Biochemist: The target is the lipoprotein LpqN from Mycobacteriaceae: MTTTPRTRNLAAVTLLVTALAATACDHQVGVPSASSSAPAVLAPPTPPTTTSKASSTPAKAPQQPLDYTRLLLEGRDISSATDTYTAQPATPNPGTKTGAEVLLVNSDQTKAVNILLAALPDPAAAPSALQEAQANLATAVTGGQPQPFPVGSGGTVVSGTSPDGTKSVTVLLFTEGAALARIEFDGVPGQPAVRDFVTNVGQKQDIALRVGLGTTNGPA

The starting binder is a nanobody: QVQLQESGGGLVQAGGSLRLSCAASGSTISIFIVGWYRQAPGKQRELLASITPGDDTYYADSVKDRFTISRDNAKNTVYLQINSLKPEDTAVYYCNSLRIGPSREPSNYWGQGTQVTVSS

Here is the predicted structure of the unmutated complex.
């Protein structure tokens, strides 16, 4: 019954989640509100001046808050012929903030990829969220300096070692619309994740966010 | 859980060699990443070499041409052969066994260390 505390690689991650906000919606326009909507037409016997509820509803495809667990990559998205990854059960809304987290582990448990997705209050919060995430990286990775990286908006990568020296660690940060992504690559000490793998995983996650959130990613 | 016992340290003259052993019990050593580290007084622990379950090896640049890591699965033991020893190799040598996953807290175990002292 002696559980000794181990290195906690993900402690820094919890800070990112505090920036979450429930931003469901807004703007979909394209509603032919047509007022029509008042399809309401359906019923003006007496009171429904408030029938406006009908006009705000029907054709709005993206009205519900997204389930961020559906935006996470799966093992097959990052596996290769020589290295198979399996996703562990995803954690929805980590720390009770909107988002999702998953750990993907290769078959011999020598590498892992941890993906944290966090909702932002709006896209304008992205620079502050990235800065905060970068300021917290020292709890996960030491010995490296942040560098720009071509993934999403504001892509930033740091490669080094875990604070206890037992793992190679690379952390990739980026935003896509009103989402922040933090992807941590853990591996054999002395053997950092190769750049092409980090790029591939990051770009796939960015695409999943862009498609699943419905955002248009302009020039970074 | 695994327990690790290092042995094979001692006093040796500069230019000499030692073979350090990291014997495992409680689990099969071949499923872990096994690393050899050293720590001199007042210094941070540094990675010297590691071996994976798939037999991939790593060596720090400072020891690359002098140290060799290997595993004997029948004896459940990982070795570090340390050659051409120098006084600056004097330290306590530790082995570490690690698995990354499946939980977010990795399985990480250390031995108690074995002293290597290199006299000039």
């Amino acid at each position: 019954m002696t559980t000794t505390p181990r290195t906690r690689n993900l402690a820094a991650v919890t800070l990112l989640v505090t920036a979450l906000a429930a931003t469901a919606c807004d703007h979909q326009v394209g509603v032919p509100s047509a007022s029509s909507s008042a399809p309401a037409v359906l019923a003006p016997p007496t009171p429904p001046t408030t029938t406006s509820k009908a006009s705000s509803t029907p054709a709005k495809a993206p009205q519900q808050p997204l389930d961020y667990t559906r935006l996470l990559l799966e093992g097959r998205d990052i596996s290769s012929a020589t290295d198979t990854y399996t996703a562990q059960p995803a954690t929805p809304n980590p720390g009770t903030k909107t988002g999702a987290e998953v750990l993907l582990v290769n078959s011999d448990q020598t590498k892992a990829v941890n993906i944290l997705l966090a909702a932002l209050p709006d896209p304008a919060a992205a620079p502050s969220a990235l800065q905060e995430a970068q300021a917290n990286l020292a709890t996960a990775v030491t010995g490296g300096q942040p560098q720009p990286f071509p993934v999403g908006s504001g892509g930033t990568v740091v490669s080094g070692t875990s604070p206890d020296g037992t793992k190679s660690v690379t952390v990739l940060l980026f935003t896509e619309g009103a989402a922040l992504a933090r992807i941590e690559f853990d591996g054999v000490p002395g053997q950092p994740a190769v750049r092409d793998f980090v790029t591939n995983v990051g770009q796939k996650q960015d695409i999943a966010l862009r498609v699943g959130l419905g955002t248009t990613n302009g020039p970074a | 859980q695994v327990q690790l016992q290092e042995s094979g340290g001692g006093l040796v003259q500069a230019g000499g060699s030692l073979r350090l052993s990291c014997a495992a019990s409680g689990s099969t050593i071949s499923i872990f990443i096994v690393g050899w580290y050293r720590q001199a007084p007042g210094k941070q622990r540094e990675l010297l070499a590691s071996i994976t379950p798939g037999d991939d090896t790593y060596y720090a640049d400072s020891v690359k041409d002098r140290f060799t890591i290997s595993r004997d699965n029948a004896k459940n033991t990982v070795y570090l052969q340390i050659n051409s020893l120098k006084p600056e190799d004097t330290a306590v040598y530790y082995c570490n066994s690690l698995r990354i996953g499946p939980s977010r807290e990795p399985s990480n175990y250390w031995g108690q260390g074995t002293q290597v002292t290199v006299s000039s």

How does it sit?

Structural biologist: Every structure and outcome here is a model's prediction, with nothing measured at the bench. Numbering runs sequentially along each chain, without an antibody scheme. In the binder's CDR3, Ile100 lies against the target's Thr110, Ala112, Lys167, Asp186 and Gly187, and its backbone hydrogen-bonds to that of Gln109. The binder's Ile33, Leu47, Thr52 and Tyr58 line the target loop from Val188 to Gln191, while framework residues Tyr37 and Trp110 meet the target's Gly165 and Thr166.

Biochemist: Call the best design so far the template. The first trial combines I33L, S103D and S107G. What do the original residues touch?

Structural biologist: Ile33, in CDR1, rests on the target's Thr110, Val188 and Pro189, while CDR3's Ser103 and Ser107 graze its Leu103 and Arg6, respectively. The variant ranks far lower, with no reliable placement on the target. Leucine's different branching may fit poorly, but any of the edits could be responsible.

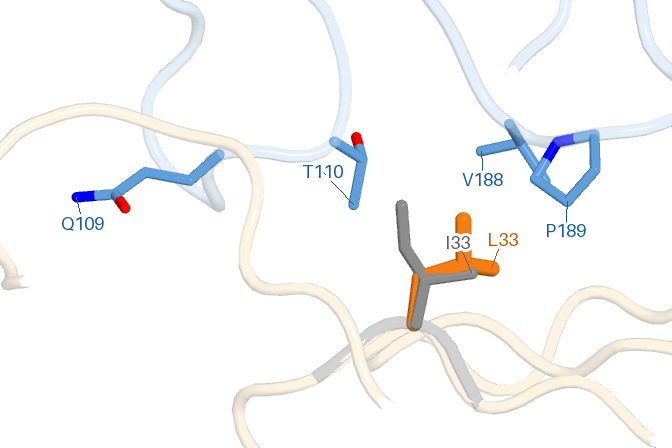
I33L laid onto the earlier pose near the target's Thr110, Val188 and Pro189, with the old side chain gray, the new one orange and target residues blue. Each close-up shows one of several predicted models, with close polar atoms joined by dashes; some don't hold up in repeat predictions, and the text doesn't count them.

Biochemist: What about S50K, in CDR2?

Structural biologist: Ser50 lightly touches the target's Val188 and Pro189. With lysine, predicted affinity is much lower, and the model finds no convincing pose. A long, charged side chain probably has no room against this nonpolar stretch.

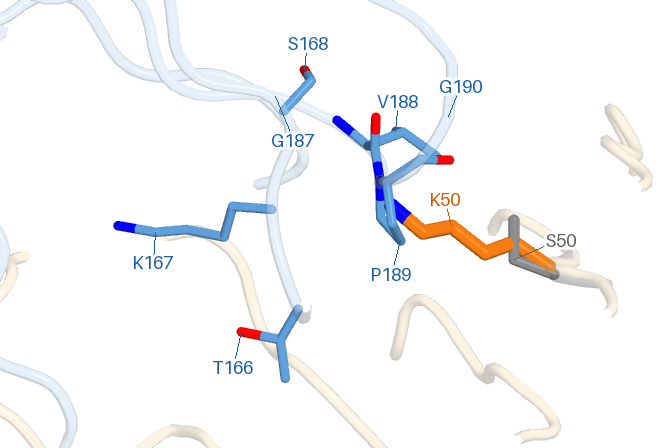
S50K laid onto the earlier pose near the target's Gly187, Val188 and Pro189.

Biochemist: And Y58N?

Structural biologist: Tyr58, also in CDR2, lies on the target's Gly190 and Gln191. This edit comes out far behind in the prediction. Asparagine only brushes Gln191, suggesting that the flat ring provides coverage a short amide cannot.

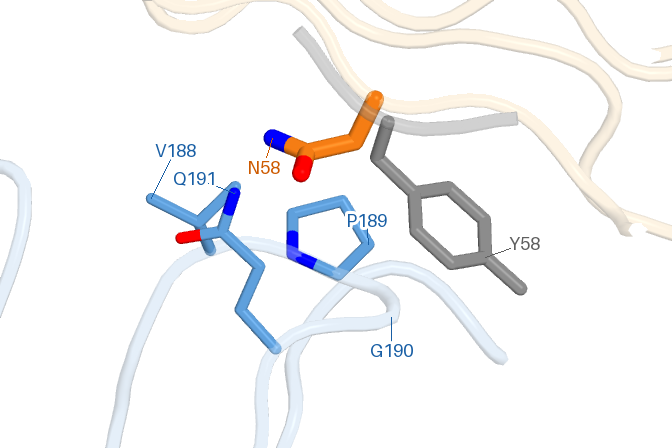
Y58N beside the target's Gly190 and Gln191.

Biochemist: How does I33V fare?

Structural biologist: It trims a carbon from the isoleucine that meets the target's Thr110, Val188 and Pro189. The design ranks higher and becomes the template. Valine keeps Thr110 and Val188 but releases Pro189, and the binder's Leu98 leaves the target's Thr166. Lost contacts don't explain a gain, though a smaller side chain with the same branching near the backbone may sit more comfortably.

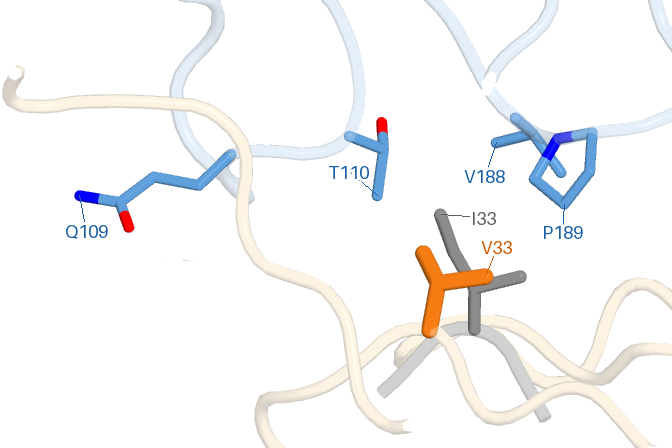
I33V beside the target's Thr110, Val188 and Pro189.

Biochemist: Next is L98I, in CDR3.

Structural biologist: Leu98 rests against the target's Lys167. The ranking is essentially unchanged, so leucine stays. The pose shifts, but isoleucine makes the same contact; either nonpolar shape seems to suit lysine's hydrocarbon stem.

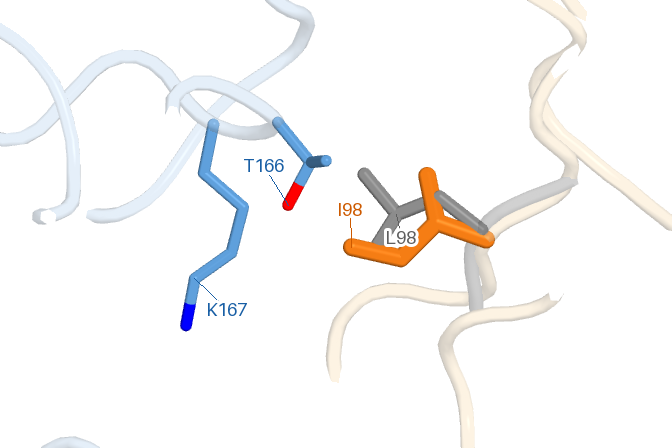
L98I near the target's Thr166 and Lys167, with the old binder laid onto the new pose.

Biochemist: What happens with G54K, S103R and N108S together?

Structural biologist: In this template, CDR2's Gly54 and CDR3's Ser103 have no steady partner, while CDR3's Asn108 hydrogen-bonds to the target's Asp164 and Thr166. Predicted affinity is higher, and all three edits carry forward. In a shifted pose, Lys54 just reaches the target's Asp108, Arg103 has no lasting contact, and Ser108 lies against Thr166 without those hydrogen bonds. Opposite charges at Lys54 and Asp108 may help, but no edit can take the credit alone.

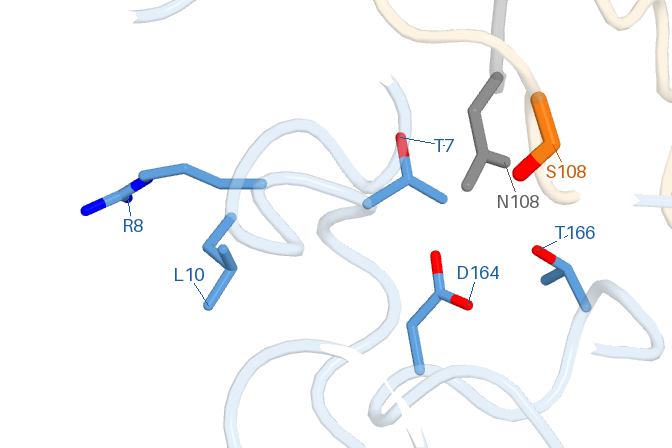
N108S beside the target's Asp164 and Thr166.

Biochemist: How about Y58H?

Structural biologist: The tyrosine still covers the target's Gly190 and Gln191. Histidine comes out about level, and the template keeps tyrosine. The smaller ring retains Gly190 while losing Gln191. Taken with the asparagine result, that suggests a flat ring over Gly190 is what matters.

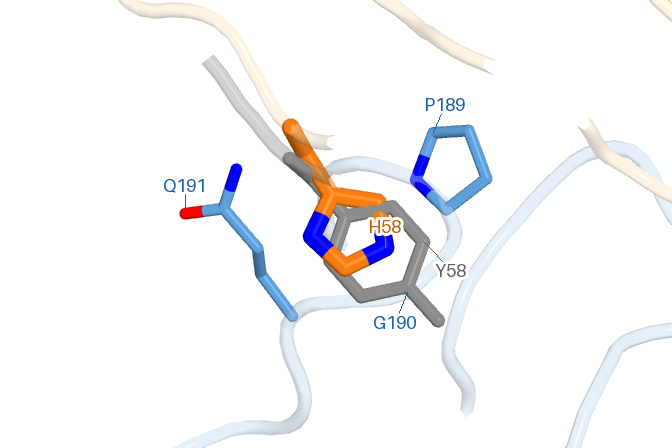
Y58H beside the target's Gly190 and Gln191.

Biochemist: And K54E?

Structural biologist: That reverses the charge of the lysine at the edge of the target's Asp108. The variant ranks far lower. The pose moves, and glutamate sits close to the aspartate, so repulsion is the likely cause. This argues against an acid here without showing how much lysine gains over glycine.

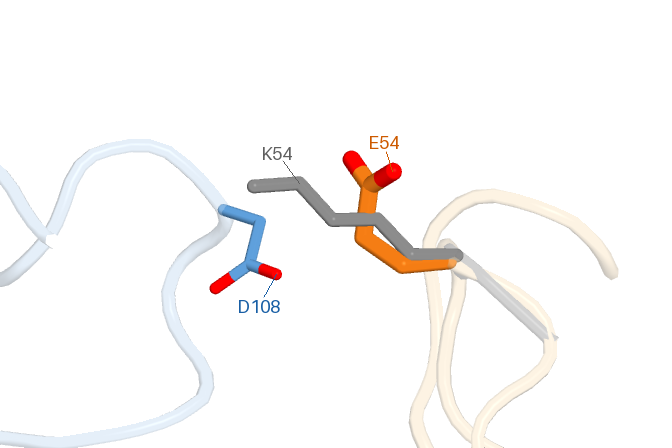
K54E near the target's Asp108, with the old binder laid onto the new pose.

Biochemist: The next trial combines Y58M, L98S and R99L.

Structural biologist: Tyr58 covers the target's Gly190 and Gln191, Leu98 meets Lys167, and CDR3's Arg99 both lies against and hydrogen-bonds to Gln109. Predicted affinity is much lower. The replacements make only glancing contacts: Met58 with Pro189 and Gln191, Ser98 with Thr166, and Leu99 with Lys167.

As the binder shifts, its Val33 and Pro53 leave the target's Thr110, and its Thr52 trades Val188 for Thr110. The binder's Lys54 settles on the target's Asp108, but its acidic Asp56 also comes close. Losing the ring and the hydrogen bond plausibly hurts, though their shares can't be separated.

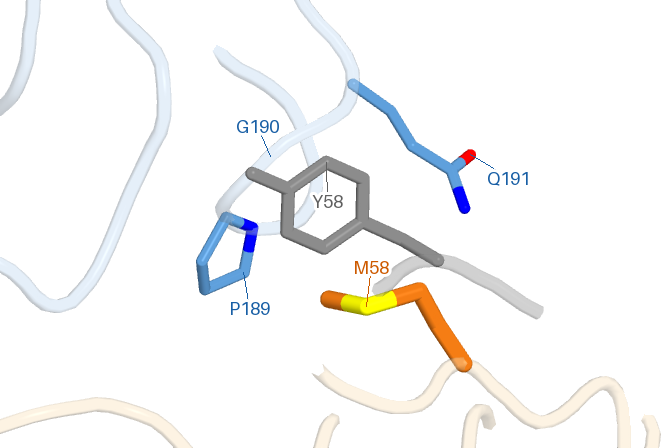
Y58M beside the target's Pro189, Gly190 and Gln191.

Biochemist: What about I31H, K54H and R99S?

Structural biologist: Ile31, in CDR1, has no steady contact, Lys54 grazes the target's Asp108, and Arg99 holds Gln109. The combination comes out far behind in the prediction, without a dependable pose. Both trials that replace Arg99 fare badly, which hints that its reach and hydrogen bonding matter, but neither isolates it.

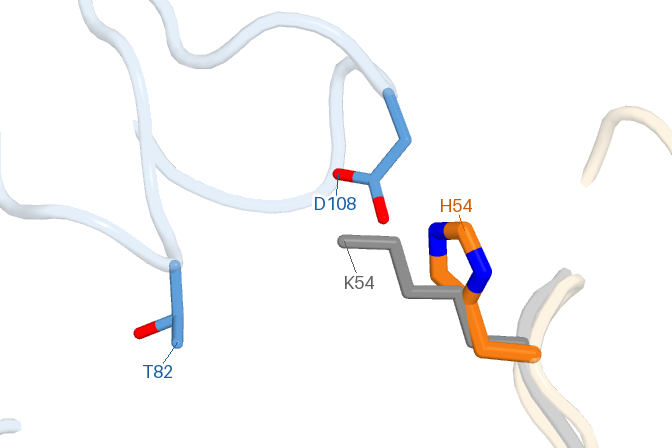
K54H laid onto the earlier pose near the target's Thr82 and Asp108.

Biochemist: How does I100L compare?

Structural biologist: Ile100 now touches the target's Thr110, Lys111, Ala112, Lys167, Asp186 and Gly187, with its backbone bonded to Gln109. Leucine ranks about the same and is not kept. In a shifted pose it loses Thr110 but retains the rest, while the binder's Lys54 forms a salt bridge with the target's Asp108. The site appears to tolerate a reshaped hydrophobic side chain.

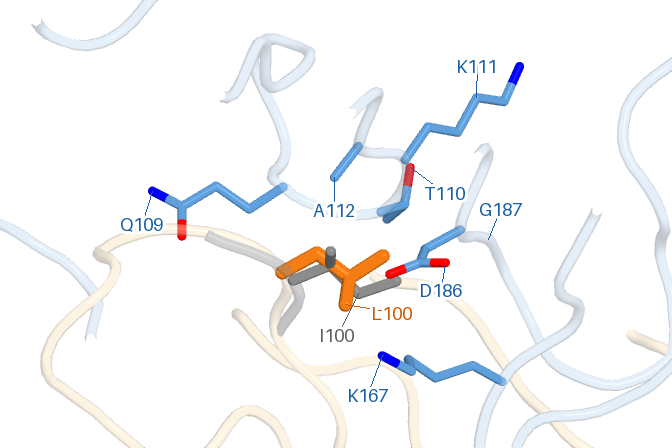
I100L among the target's Gln109, Thr110, Ala112, Lys167 and Asp186.

Biochemist: And T52N, in CDR2?

Structural biologist: Thr52 sits against the target's Val188. With asparagine, the design ranks lower. The new residue finds no steady partner, the pose shifts, and the binder's Pro53 comes off the target's Thr110. A salt bridge from Lys54 to the target's Asp108 appears but doesn't make up the difference. Threonine's methyl group probably suits valine better than a polar amide does.

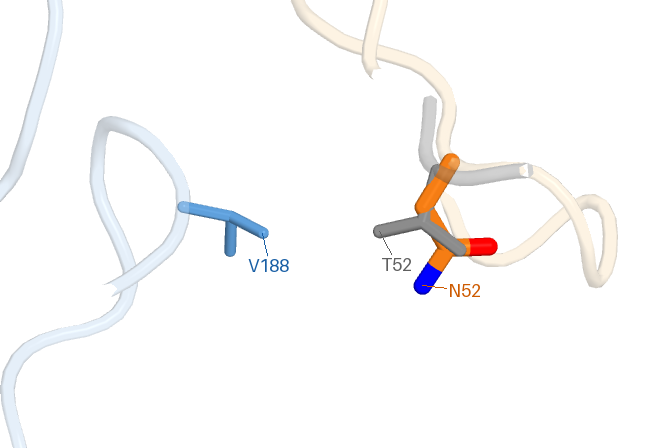
T52N beside the target's Val188.

Biochemist: What does R103P do?

Structural biologist: Arg103 has no stable contact with the target. Predicted affinity hardly moves, and arginine remains. Proline finds no partner either, and the binder's Ser108 loses the target's Thr166. Such different residues performing alike suggests that this side chain contributes little.

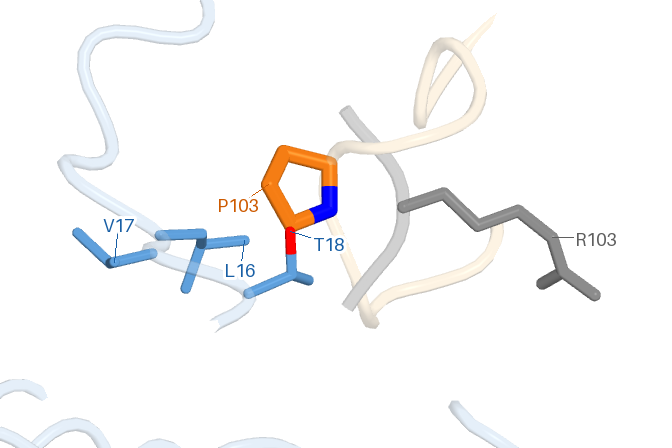
R103P with the target's Leu16, Val17 and Thr18, the old binder laid onto the new pose.

Biochemist: And its neighbor, with P102L?

Structural biologist: Pro102 leans on the target's Gln88. The prediction is roughly a tie, leaving the template as it is. Leucine only skims Gln109, but Gln88 gains a hydrogen bond from the binder's Gly101 backbone and contact with its Arg103. Meanwhile Arg99 no longer lies against the target's Gln109. This part of CDR3 seems able to exchange contacts at little cost.

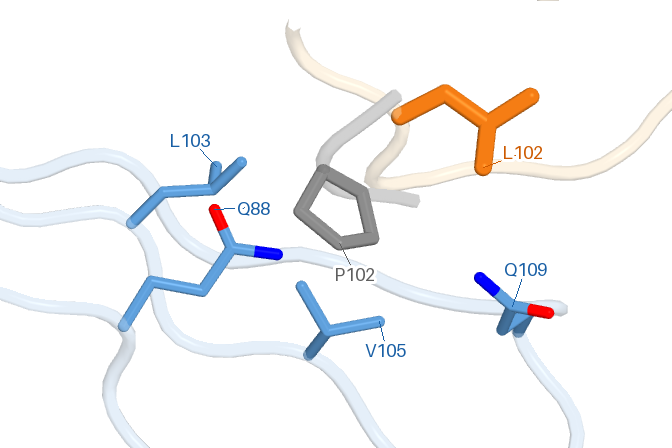
P102L near the target's Gln88 and Gln109.

Biochemist: How does S50R fare?

Structural biologist: Ser50 still just touches the target's Val188 and Pro189. Arginine ranks far lower and, like lysine, yields no trustworthy pose. Both suggest a tight spot, although size and positive charge can't be told apart as causes.

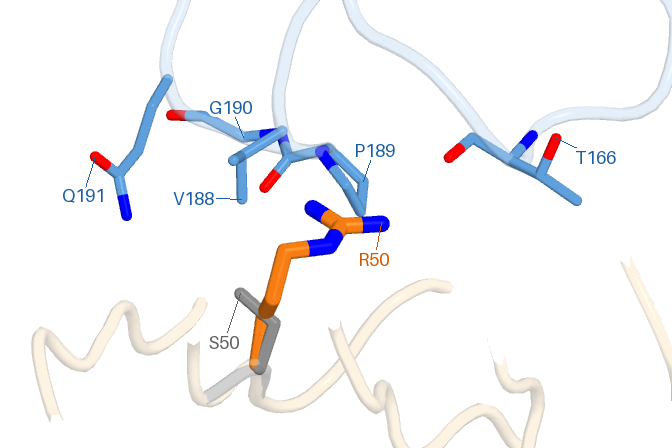
S50R laid onto the earlier pose near the target's Val188, Pro189 and Gly190.

Biochemist: What about T28S, S107D and S108N?

Structural biologist: Thr28, in CDR1, has no steady partner, Ser107 brushes the target's Lys167, and Ser108 rests on Thr166. The variant comes out about even, so none of these is adopted. Ser28 stays free, Asp107 forms a salt bridge with Lys167, and Asn108 adds a hydrogen bond to Thr166. These polar pairings may only repay the cost of displacing water.

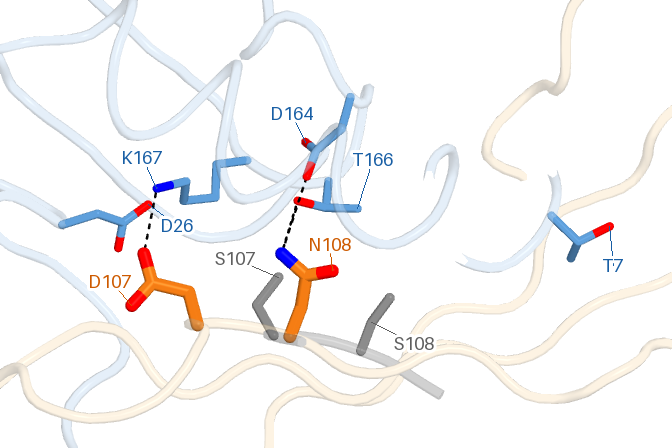
S108N and S107D near the target's Asp164, Thr166 and Lys167.

Biochemist: And I100F?

Structural biologist: Ile100 lies between the target's Thr110 to Ala112 stretch and its Lys167, Asp186 and Gly187, with the backbone bond to Gln109. Predicted affinity is higher with phenylalanine, which joins the template. It keeps all those contacts and adds packing and further backbone hydrogen bonding with Gln109. The larger ring probably fills the site better than either isoleucine or leucine.

Elsewhere, the binder's Lys54 settles against the target's Asp108, and its Arg104 meets Asn114 while nearing the like-charged Arg182. The binder's Leu98 and Ser108 let go of Lys167 and Thr166, respectively.

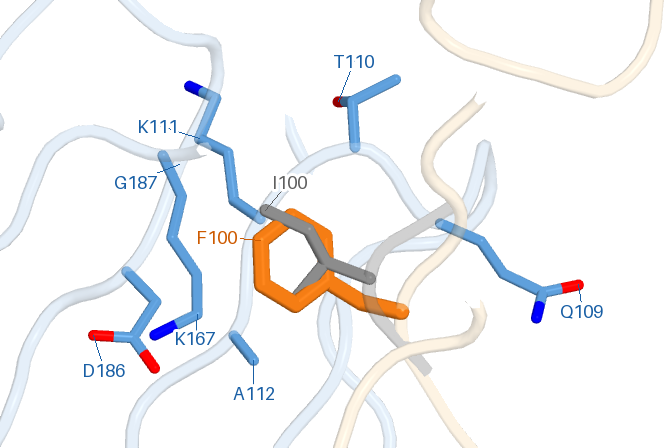
I100F among the target's Gln109, Thr110, Ala112, Lys167 and Asp186.

Biochemist: Which design is best overall?

Structural biologist: The one carrying I33V, G54K, I100F, S103R and N108S. It ranks far higher than the start, and its interface is confidently predicted: QVQLQESGGGLVQAGGSLRLSCAASGSTISIFVVGWYRQAPGKQRELLASITPKDDTYYADSVKDRFTISRDNAKNTVYLQINSLKPEDTAVYYCNSLRFGPRREPSSYWGQGTQVTVSS

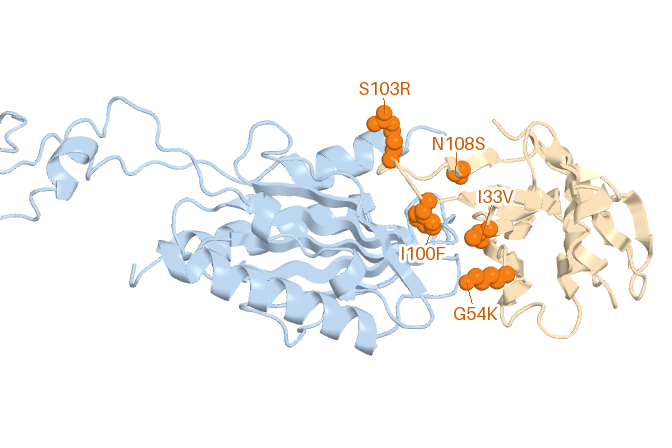
The whole final complex, with the target pale blue, the binder pale orange and side chains that differ from the start as orange spheres.

Biochemist: So what does this target want from a binder?

Structural biologist: The predictions favor a large hydrophobic side chain at binder position 100, best of all phenylalanine among those tried, with its backbone bonded to the target's Gln109. Along the target's Val188 to Gln191 loop, they favor compact, branched residues at binder positions 33 and 52, valine and threonine, and a flat ring at 58. Serine fits at 50, and lysine suits 54, opposite the target's Asp108.

Arg99 looks worth keeping for its bond to Gln109, though it is never changed alone. Untested supports include the binder's Tyr37 on the target's Gly165 backbone, Leu47 on Pro189, Pro53 on Thr110, Trp110 on Thr166, and Arg104 in salt bridges with Glu184 and Asp186. Binder positions 102 and 103 appear more forgiving.

The predictions disfavor long, positive side chains at binder position 50, asparagine at 52 or 58, and an acid at 54. Extra salt bridges don't reliably raise the ranking, so they are best sought only while preserving the close fit around the target's Thr110 and Val188.